# Redesigning a minibinder against a pyridoxamine 5'-phosphate oxidase family protein

The target was a pyridoxamine 5'-phosphate oxidase family protein from Desulfovermiculus.

Target sequence: MQIQDLPLEPRKREPSGEQEKAFLDRIRSFLGEQRTLILATCQDSVPTCNLMSFAPVPDGFSLVLVTPENSRKSKTLHRNGNVSLLVMDKAALAQDLKNGTAVTLNGRARAVVDQERLDLAEVFIRRNPDLEAFARHDQSTLFRIDIHHLVAVTNFQELTELTIQS

Starting binder: GSSSDSDSRAQKLAQLMAKILIKALQSEEFQQAYDSINKKTFEGAEKLEELNDKVGAKAEEEAIKIMDES

Co-folded model of the target and the binder:
């Protein structure tokens, strides 16, 4: 793996107005095309990364994930809901970010219960039908992640950074 | 937010872990393990979670080693 092939000297772009809306729509479309992401959680300044299936939530700028309620991941998220997520298309994955799109999302995770859990389970299952039993199981915890910051890197190593106000 | 210096190191470490994880996901070993899991049951989804956690832990260990050596 070539760690040094991404000179991330960011030319920071902070789009506003119509540019921001167009950018967010593009990111939503991108997220809608992906099925998995890499979730980074952090406890005591030690990050952990895991591959997770996900689904974008139709309202707001949020994602839903599922994990067993007794997992280390669930315990970590309950203690520290701050997360980072990496979503990549096939081109970025295959070519080590030289082509394609990679998006880093920062957000806050919260466990969902009651009707919200039932609704988000349906959202998750629609995108991940082979995980239906997992999503519906009462020993699974669903987390909603509300995104507040993102950085996208595209084919030309153009970096776009946006803080999402809620 | 968090402190920008502490967040910067954690962010760099997470990015390095993600790169290592991506390479691991492309491996024949991972692909065979992933394909062998029955994802239509809760038990199978738990095994998938365990597989993902093991790969993540290995990526974390490797990333920390690389960060400490540079």
């Amino acid at each position: 793996m070539q760690i040094q092939d991404l000179p991330l000297e960011p030319r920071k772009r902070e789009p506003s107005g119509e540019q921001e809306k167009a950018f967010l729509d593009r990111i939503r479309s991108f997220l809608g095309e992906q099925r998995t992401l890499i979730l980074a959680t952090c406890q005591d300044s030690v990050p952990t990364c895991n591959l997770m299936s996900f689904a974008p939530v139709p309202d707001g700028f949020s994602l839903v994930l599922v994990t067993p309620e007794n997992s280390r991941k669930s315990k970590t998220l309950h203690r520290n809901g701050n997360v980072s997520l990496l979503v990549m298309d096939k081109a970025a994955l295959a070519q080590d970010l030289k082509n394609g799109t990679a998006v880093t999302l920062n957000g806050r995770a919260r466990a969902v219960v009651d009707q919200e859990r039932l609704d988000l389970a349906e959202v998750f299952i629609r995108r991940n039908p082979d995980l239906e039993a997992f999503a519906r199981h009462d020993q699974s915890t669903l987390f909603r992640i509300d995104i507040h910051h993102l950085v996208a890197v595209t084919n030309f190593q153009e970096l776009t950074e946006l803080t999402i106000q809620s | 937010g968090s402190s920008s210096d502490s967040d910067s190191r954690a962010q760099k470490l997470a990015q390095l872990m993600a790169k290592i994880l991506i390479k691991a996901l492309q491996s024949e070993e991972f692909q065979q393990a992933y394909d062998s899991i029955n994802k239509k049951t809760f038990e199978g989804a738990e095994k998938l979670e365990e597989l993902n956690d093991k790969v993540g832990a290995k990526a974390e260990e490797e990333a920390i080693k690389i960060m400490d050596e540079s």

All structures, and the effect of every replacement, were computed rather than measured.

## Step 1: L16I+T41Y

Leu16, in the binder's first helix, rested against target Ile3, while binder loop residue Thr41 grazed target Ala133. The double replacement ranked worse than the starting design. The variant could not be placed reliably on the target, leaving the cause unclear.

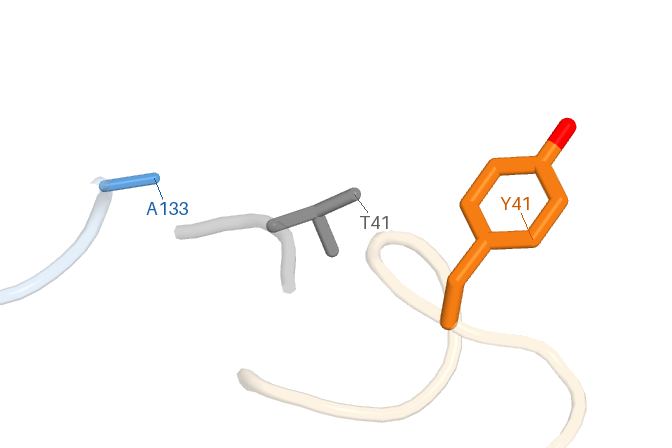
T41Y near target Ala133, overlaid on the earlier pose, with the old side chain gray, the new one orange and target residues blue. Dashes in these pictures mark polar contacts in a single prediction; the text counts only contacts that most of the models share.

## Step 2: N52D

Asn52, in the binder's third helix, lay against target Leu51 and hydrogen-bonded to its backbone. Predicted affinity was about the same with aspartate, and the starting design was retained. No dependable binding geometry emerged to explain this tolerance.

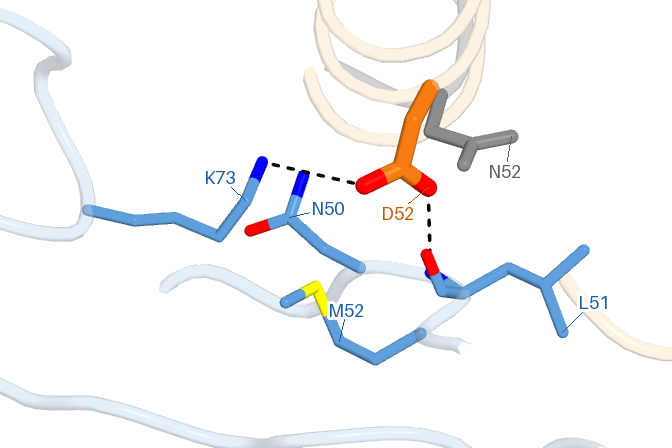
N52D with target Asn50, Leu51, Met52 and Lys73.

## Step 3: L48R

Leu48, in the binder's third helix, had no consistent contact with the target. Arginine brought a large predicted gain and was carried forward. Arg48 hydrogen-bonded to target Ser53, suggesting that its long polar side chain reached a partner unavailable to leucine. Binder Tyr34 also came to lie against target Leu51, and binder Lys39 and Lys40 against target Asp130.

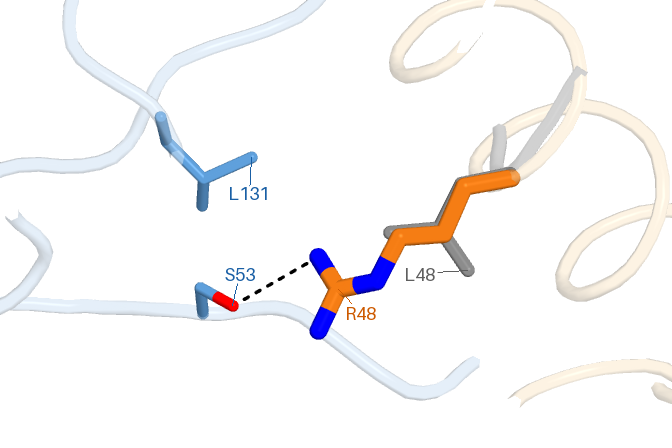
L48R with target Ser53 and Leu131.

## Step 4: F42H+R48L

In the third helix, binder Phe42 nestled against target Phe134, His137 and Gln139, while binder Arg48 bonded to target Ser53. The variant ranked far worse than the best design so far. Its placement was uncertain. Undoing the previous gain could account for the loss, so the cost of histidine remained unknown.

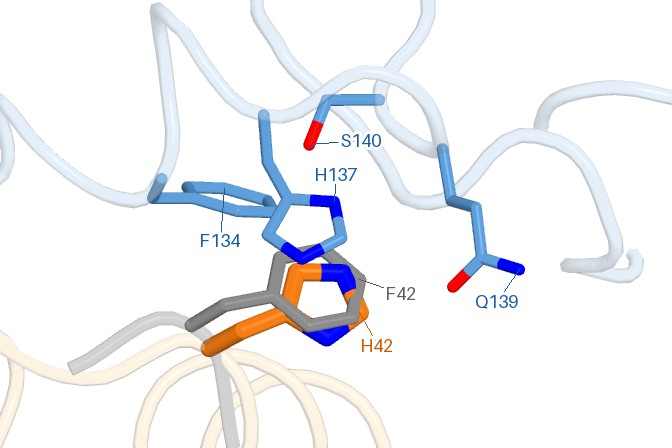
F42H with target Phe134, His137, Gln139 and Ser140.

## Step 5: T41V+E49W

Binder Thr41 brushed target Ala133. Glu49, in the binder's third helix, hydrogen-bonded to target Thr67, touched Pro68 and Phe134, and formed a salt bridge with Lys73. Predicted affinity fell sharply. No reliable complex was obtained; bulky, uncharged tryptophan probably suited this polar site poorly, although valine may have contributed.

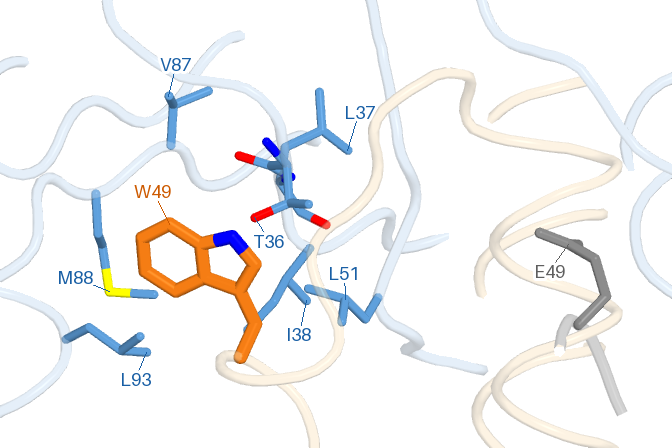
E49W overlaid on the earlier pose, with target residues including Ile38, Leu51 and Met88.

## Step 6: A14I+A18V

In the binder's first helix, Ala14 sat against target Pro47 and Ala18 just reached target Cys49. This pair ranked better, and both replacements were kept. Ile14 retained the Pro47 contact, while Val18 lightly touched target Cys49 and Leu86. The larger hydrophobic side chains probably covered this surface more fully, but their contributions were not separated.

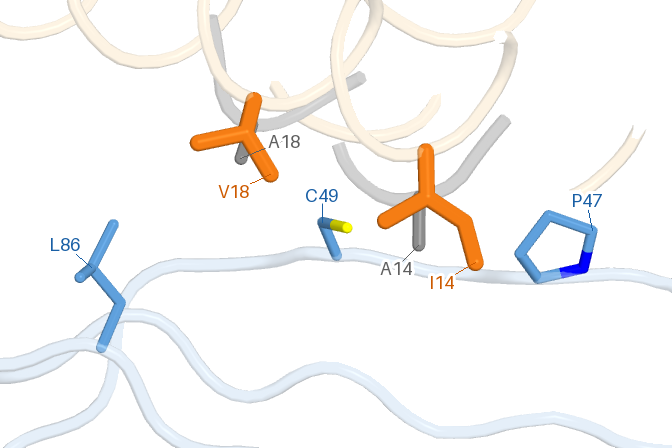
A14I+A18V with target Pro47, Cys49 and Leu86.

## Step 7: A45G+E49S

Along the binder's third helix, Ala45 met target Phe134, and Glu49 engaged target Thr67, Pro68 and Lys73. The result was a predicted loss. Gly45 scarcely reached Phe134; Ser49 kept Pro68 but lost Thr67 and exchanged the Lys73 salt bridge for a hydrogen bond. Either the missing charge or glycine's poorer packing and helix propensity could have mattered.

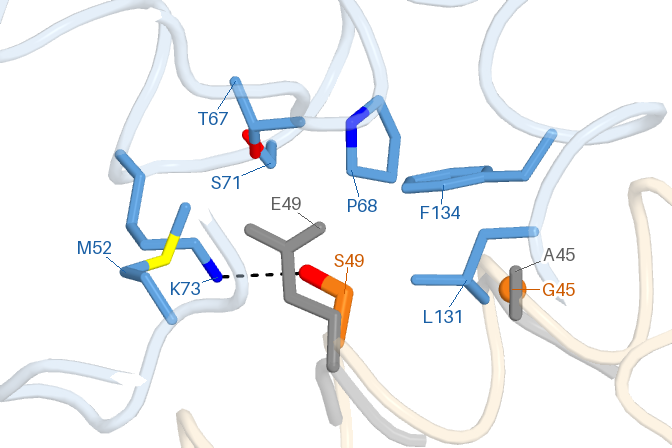
A45G+E49S with target Thr67, Pro68, Lys73 and Phe134.

## Step 8: L25F+E46A

Binder Leu25, in the first helix, contacted target Leu51, and binder Glu46, in the third, contacted target Pro68. Predicted affinity was lower. Phe25 additionally reached target Ile38, but Ala46 only skimmed target Pro68 and Phe134, and binder Gln26 stopped packing against target Leu93. The lost packing may have outweighed the new contacts.

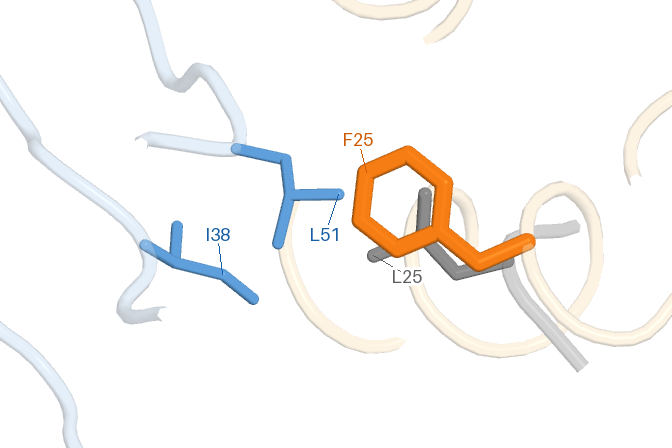
L25F with target Ile38 and Leu51.

## Step 9: Q26H

Gln26, in the binder's first helix, leaned on target Leu93 and hydrogen-bonded to its backbone. Histidine ranked about equally and was not adopted. It reproduced both interactions, which probably explained the tie, although binder Ile22 lost its own contact with Leu93.

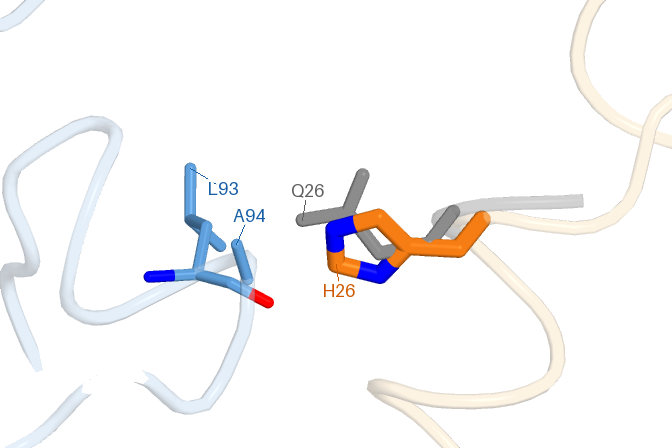
Q26H with target Leu93 and Ala94.

## Step 10: N52M+D53S

Binder Asn52 bonded to the backbone of target Leu51, and its helix neighbor Asp53 formed a salt bridge with target Lys73. A large predicted loss followed. Met52 still touched Leu51 and Ser53 grazed target Asn50, but both polar links were gone, as was some first-helix packing. Together, those links may have held the binder in register.

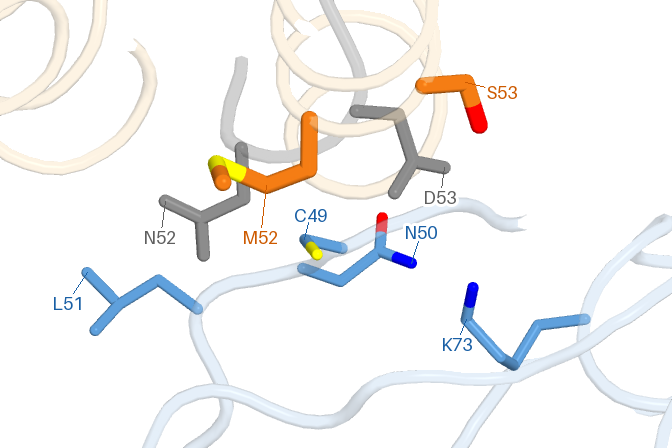
N52M+D53S with target Cys49, Asn50, Leu51 and Lys73.

## Step 11: L25E+T41F

Binder Leu25 lay against target Leu51, and binder Thr41 had only marginal contact with target Ala133. The variant ranked far worse. It had no trustworthy placement. Putting a charge against a hydrophobic patch was a plausible cause, though the phenylalanine could not be excluded.

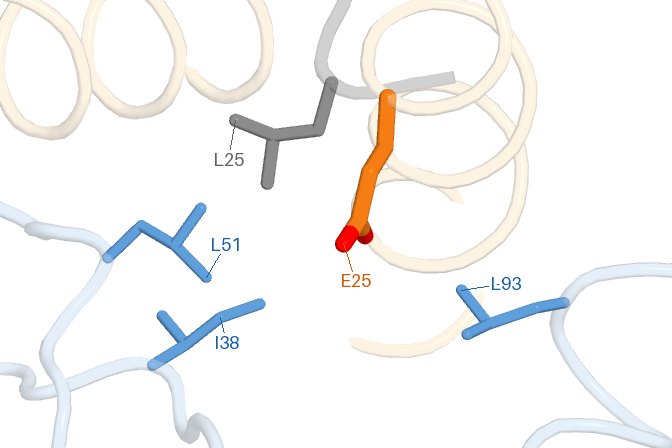
L25E with target Ile38, Leu51 and Leu93.

## Step 12: E49P

Binder Glu49 bonded to target Thr67, touched Pro68 and paired with Lys73. With proline, predicted affinity was much lower. The bound arrangement was unresolved, but proline lacks both the charge and a backbone amide hydrogen, so it probably disturbed the helix as well as the salt bridge.

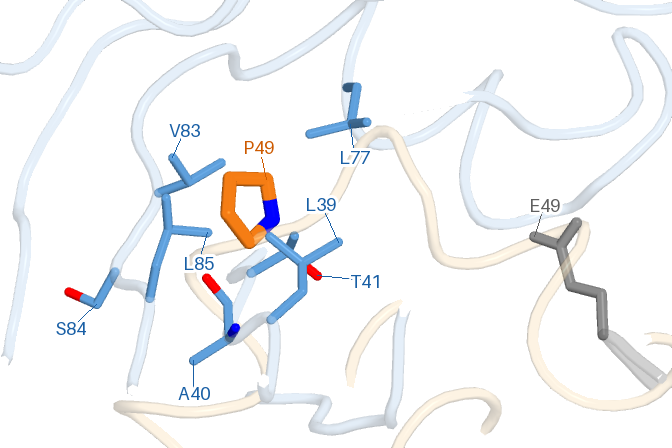
E49P overlaid on the earlier pose, with target residues including Leu39, Leu77 and Leu85.

## Step 13: E46F+E60Q

In the binder's third helix, Glu46 rested on target Pro68, while Glu60 brushed target Val46 and Pro47. The pair gave a predicted gain and became part of the best design so far. Phe46 stayed against Pro68, and Gln60 hydrogen-bonded to the Pro47 backbone. Binder Gln11 also bonded to the backbone of target Gln2, and binder Ile14 reached target Met1 and Ile3. Aromatic rings pack well against proline, and an amide can donate a hydrogen bond where a carboxylate cannot, so either replacement may have helped.

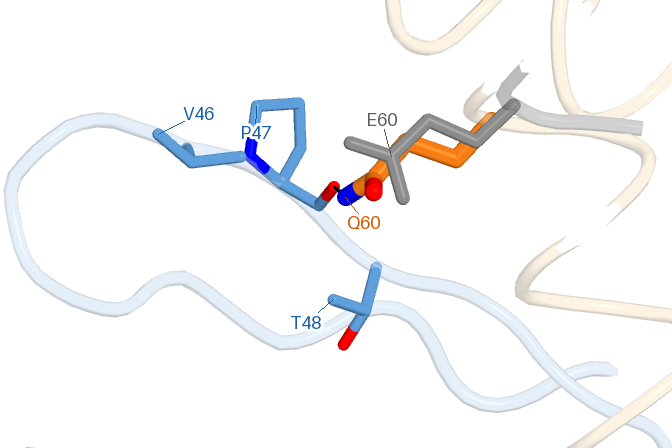
E60Q with target Val46, Pro47 and Thr48.

## Step 14: E49K

Binder Glu49 now touched target Pro68 and maintained its salt bridge with Lys73. Reversing the charge caused a large predicted loss. Lys49 lay against target Met52 and Pro68, but the salt bridge vanished, along with the newly gained contacts at the target's N-terminus. Repulsion from Lys73 was a likely cause.

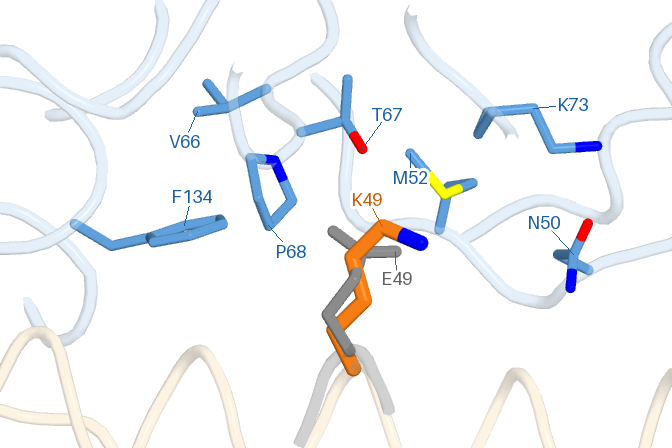
E49K with target Met52, Pro68 and Lys73.

## Step 15: E49R+Q60Y

Binder Glu49 paired with target Lys73, and binder Gln60 bonded to the backbone of target Pro47. This variant ranked far worse. Arg49 hydrogen-bonded to target Thr67 and the Val66 backbone, while Tyr60 covered target Val46 and Pro47 without the former bond. These new contacts apparently could not make up for the reversed charge, the lost bond, or both.

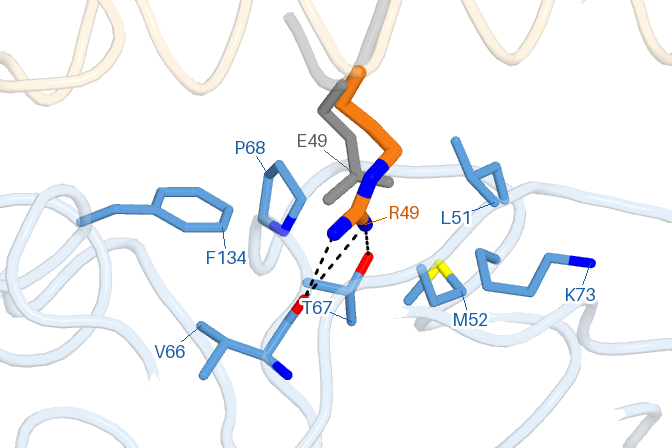
E49R with target Met52, Val66, Thr67, Pro68 and Lys73.

## Step 16: A10I

Ala10, in the binder's first helix, made no persistent target contact. Predicted affinity was essentially unchanged, and alanine was kept. Ile10 reached target Ser45 while binder Ile14 lost target Ala40, perhaps an even trade.

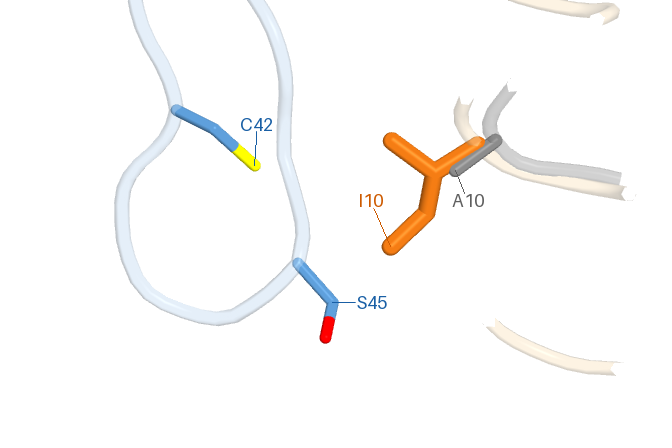
A10I with target Cys42 and Ser45.

## Step 17: E49I

Binder Glu49 sat against target Pro68, its charge paired with Lys73. Isoleucine ranked worse. It contacted target Pro68 and Phe134, but the salt bridge and several contacts with the target's N-terminus were lost. Hydrophobic packing seemed an inadequate substitute for negative charge, though less harmful than positive charge.

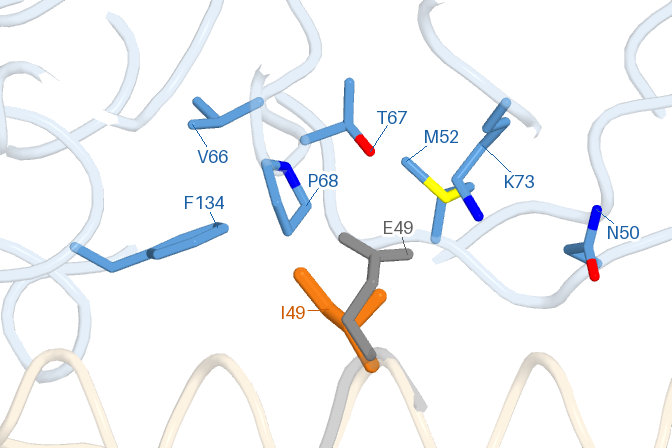
E49I with target Pro68, Lys73 and Phe134.

## Step 18: V18L+K39H

Binder Val18 now contacted target Ile38, and binder loop residue Lys39 lay along target Asp130 and Leu131. Predicted affinity dropped steeply. Leu18 added contacts with target Cys49 and Leu86, but His39 hardly reached its partners, and several contacts with the target's N-terminus disappeared. Leucine may have displaced the first helix, or histidine may have been too short.

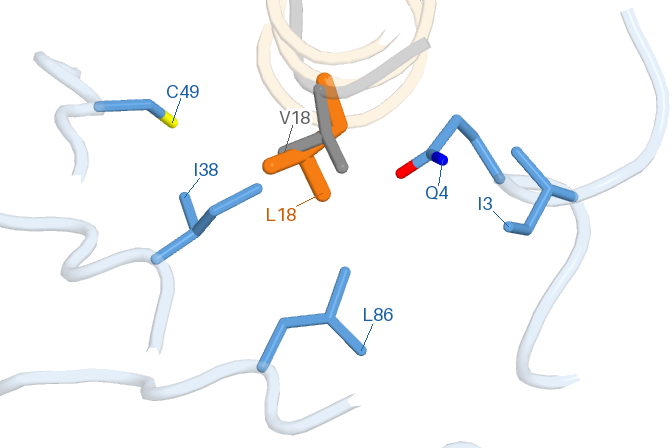
V18L with target Ile3, Ile38, Cys49 and Leu86.

## The final design and what the target favored

The best design overall came from step 13. It carried A14I+A18V+E46F+L48R+E60Q, ranked far better than the start and had a confidently predicted interface.

Final binder: GSSSDSDSRAQKLIQLMVKILIKALQSEEFQQAYDSINKKTFEGAFKREELNDKVGAKAQEEAIKIMDES

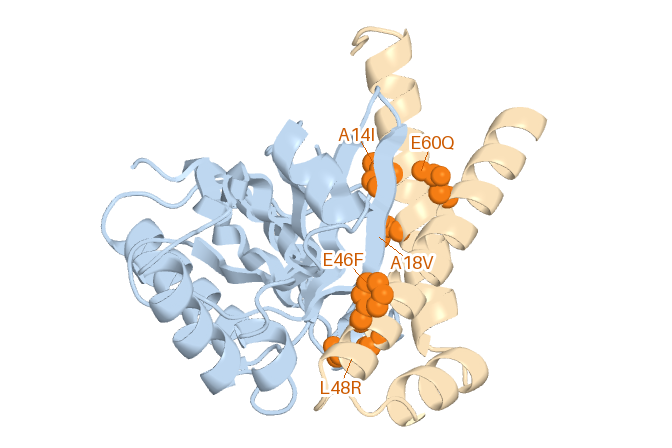
The final complex, with the target pale blue, the binder pale orange and side chains that differ from the start as orange spheres.

The predictions favored a hydrophobic face on the binder's first helix: Leu13, Ile14 and Met17 around target Pro47; Val18, Leu21 and Ile22 against target Ile38; and Leu25 against target Leu51. On the third helix, binder Phe42 and Ala45 met target Phe134, and binder Phe46 met target Pro68. Several of these positions were never varied, and none was varied alone.

The clearest preferences were for arginine at binder position 48, reaching target Ser53, and glutamate at 49, pairing with target Lys73. Evidence from paired replacements also favored keeping binder Asn52 and Gln60 as amides bonded to the target backbone, and Asp53 as another acid beside Lys73.

Above all, the predictions disfavored replacing binder Glu49, especially with a positive charge or proline. They also disfavored variants that put a charge at position 25, removed both polar links at 52 and 53, or combined a larger residue at 18 with histidine at 39.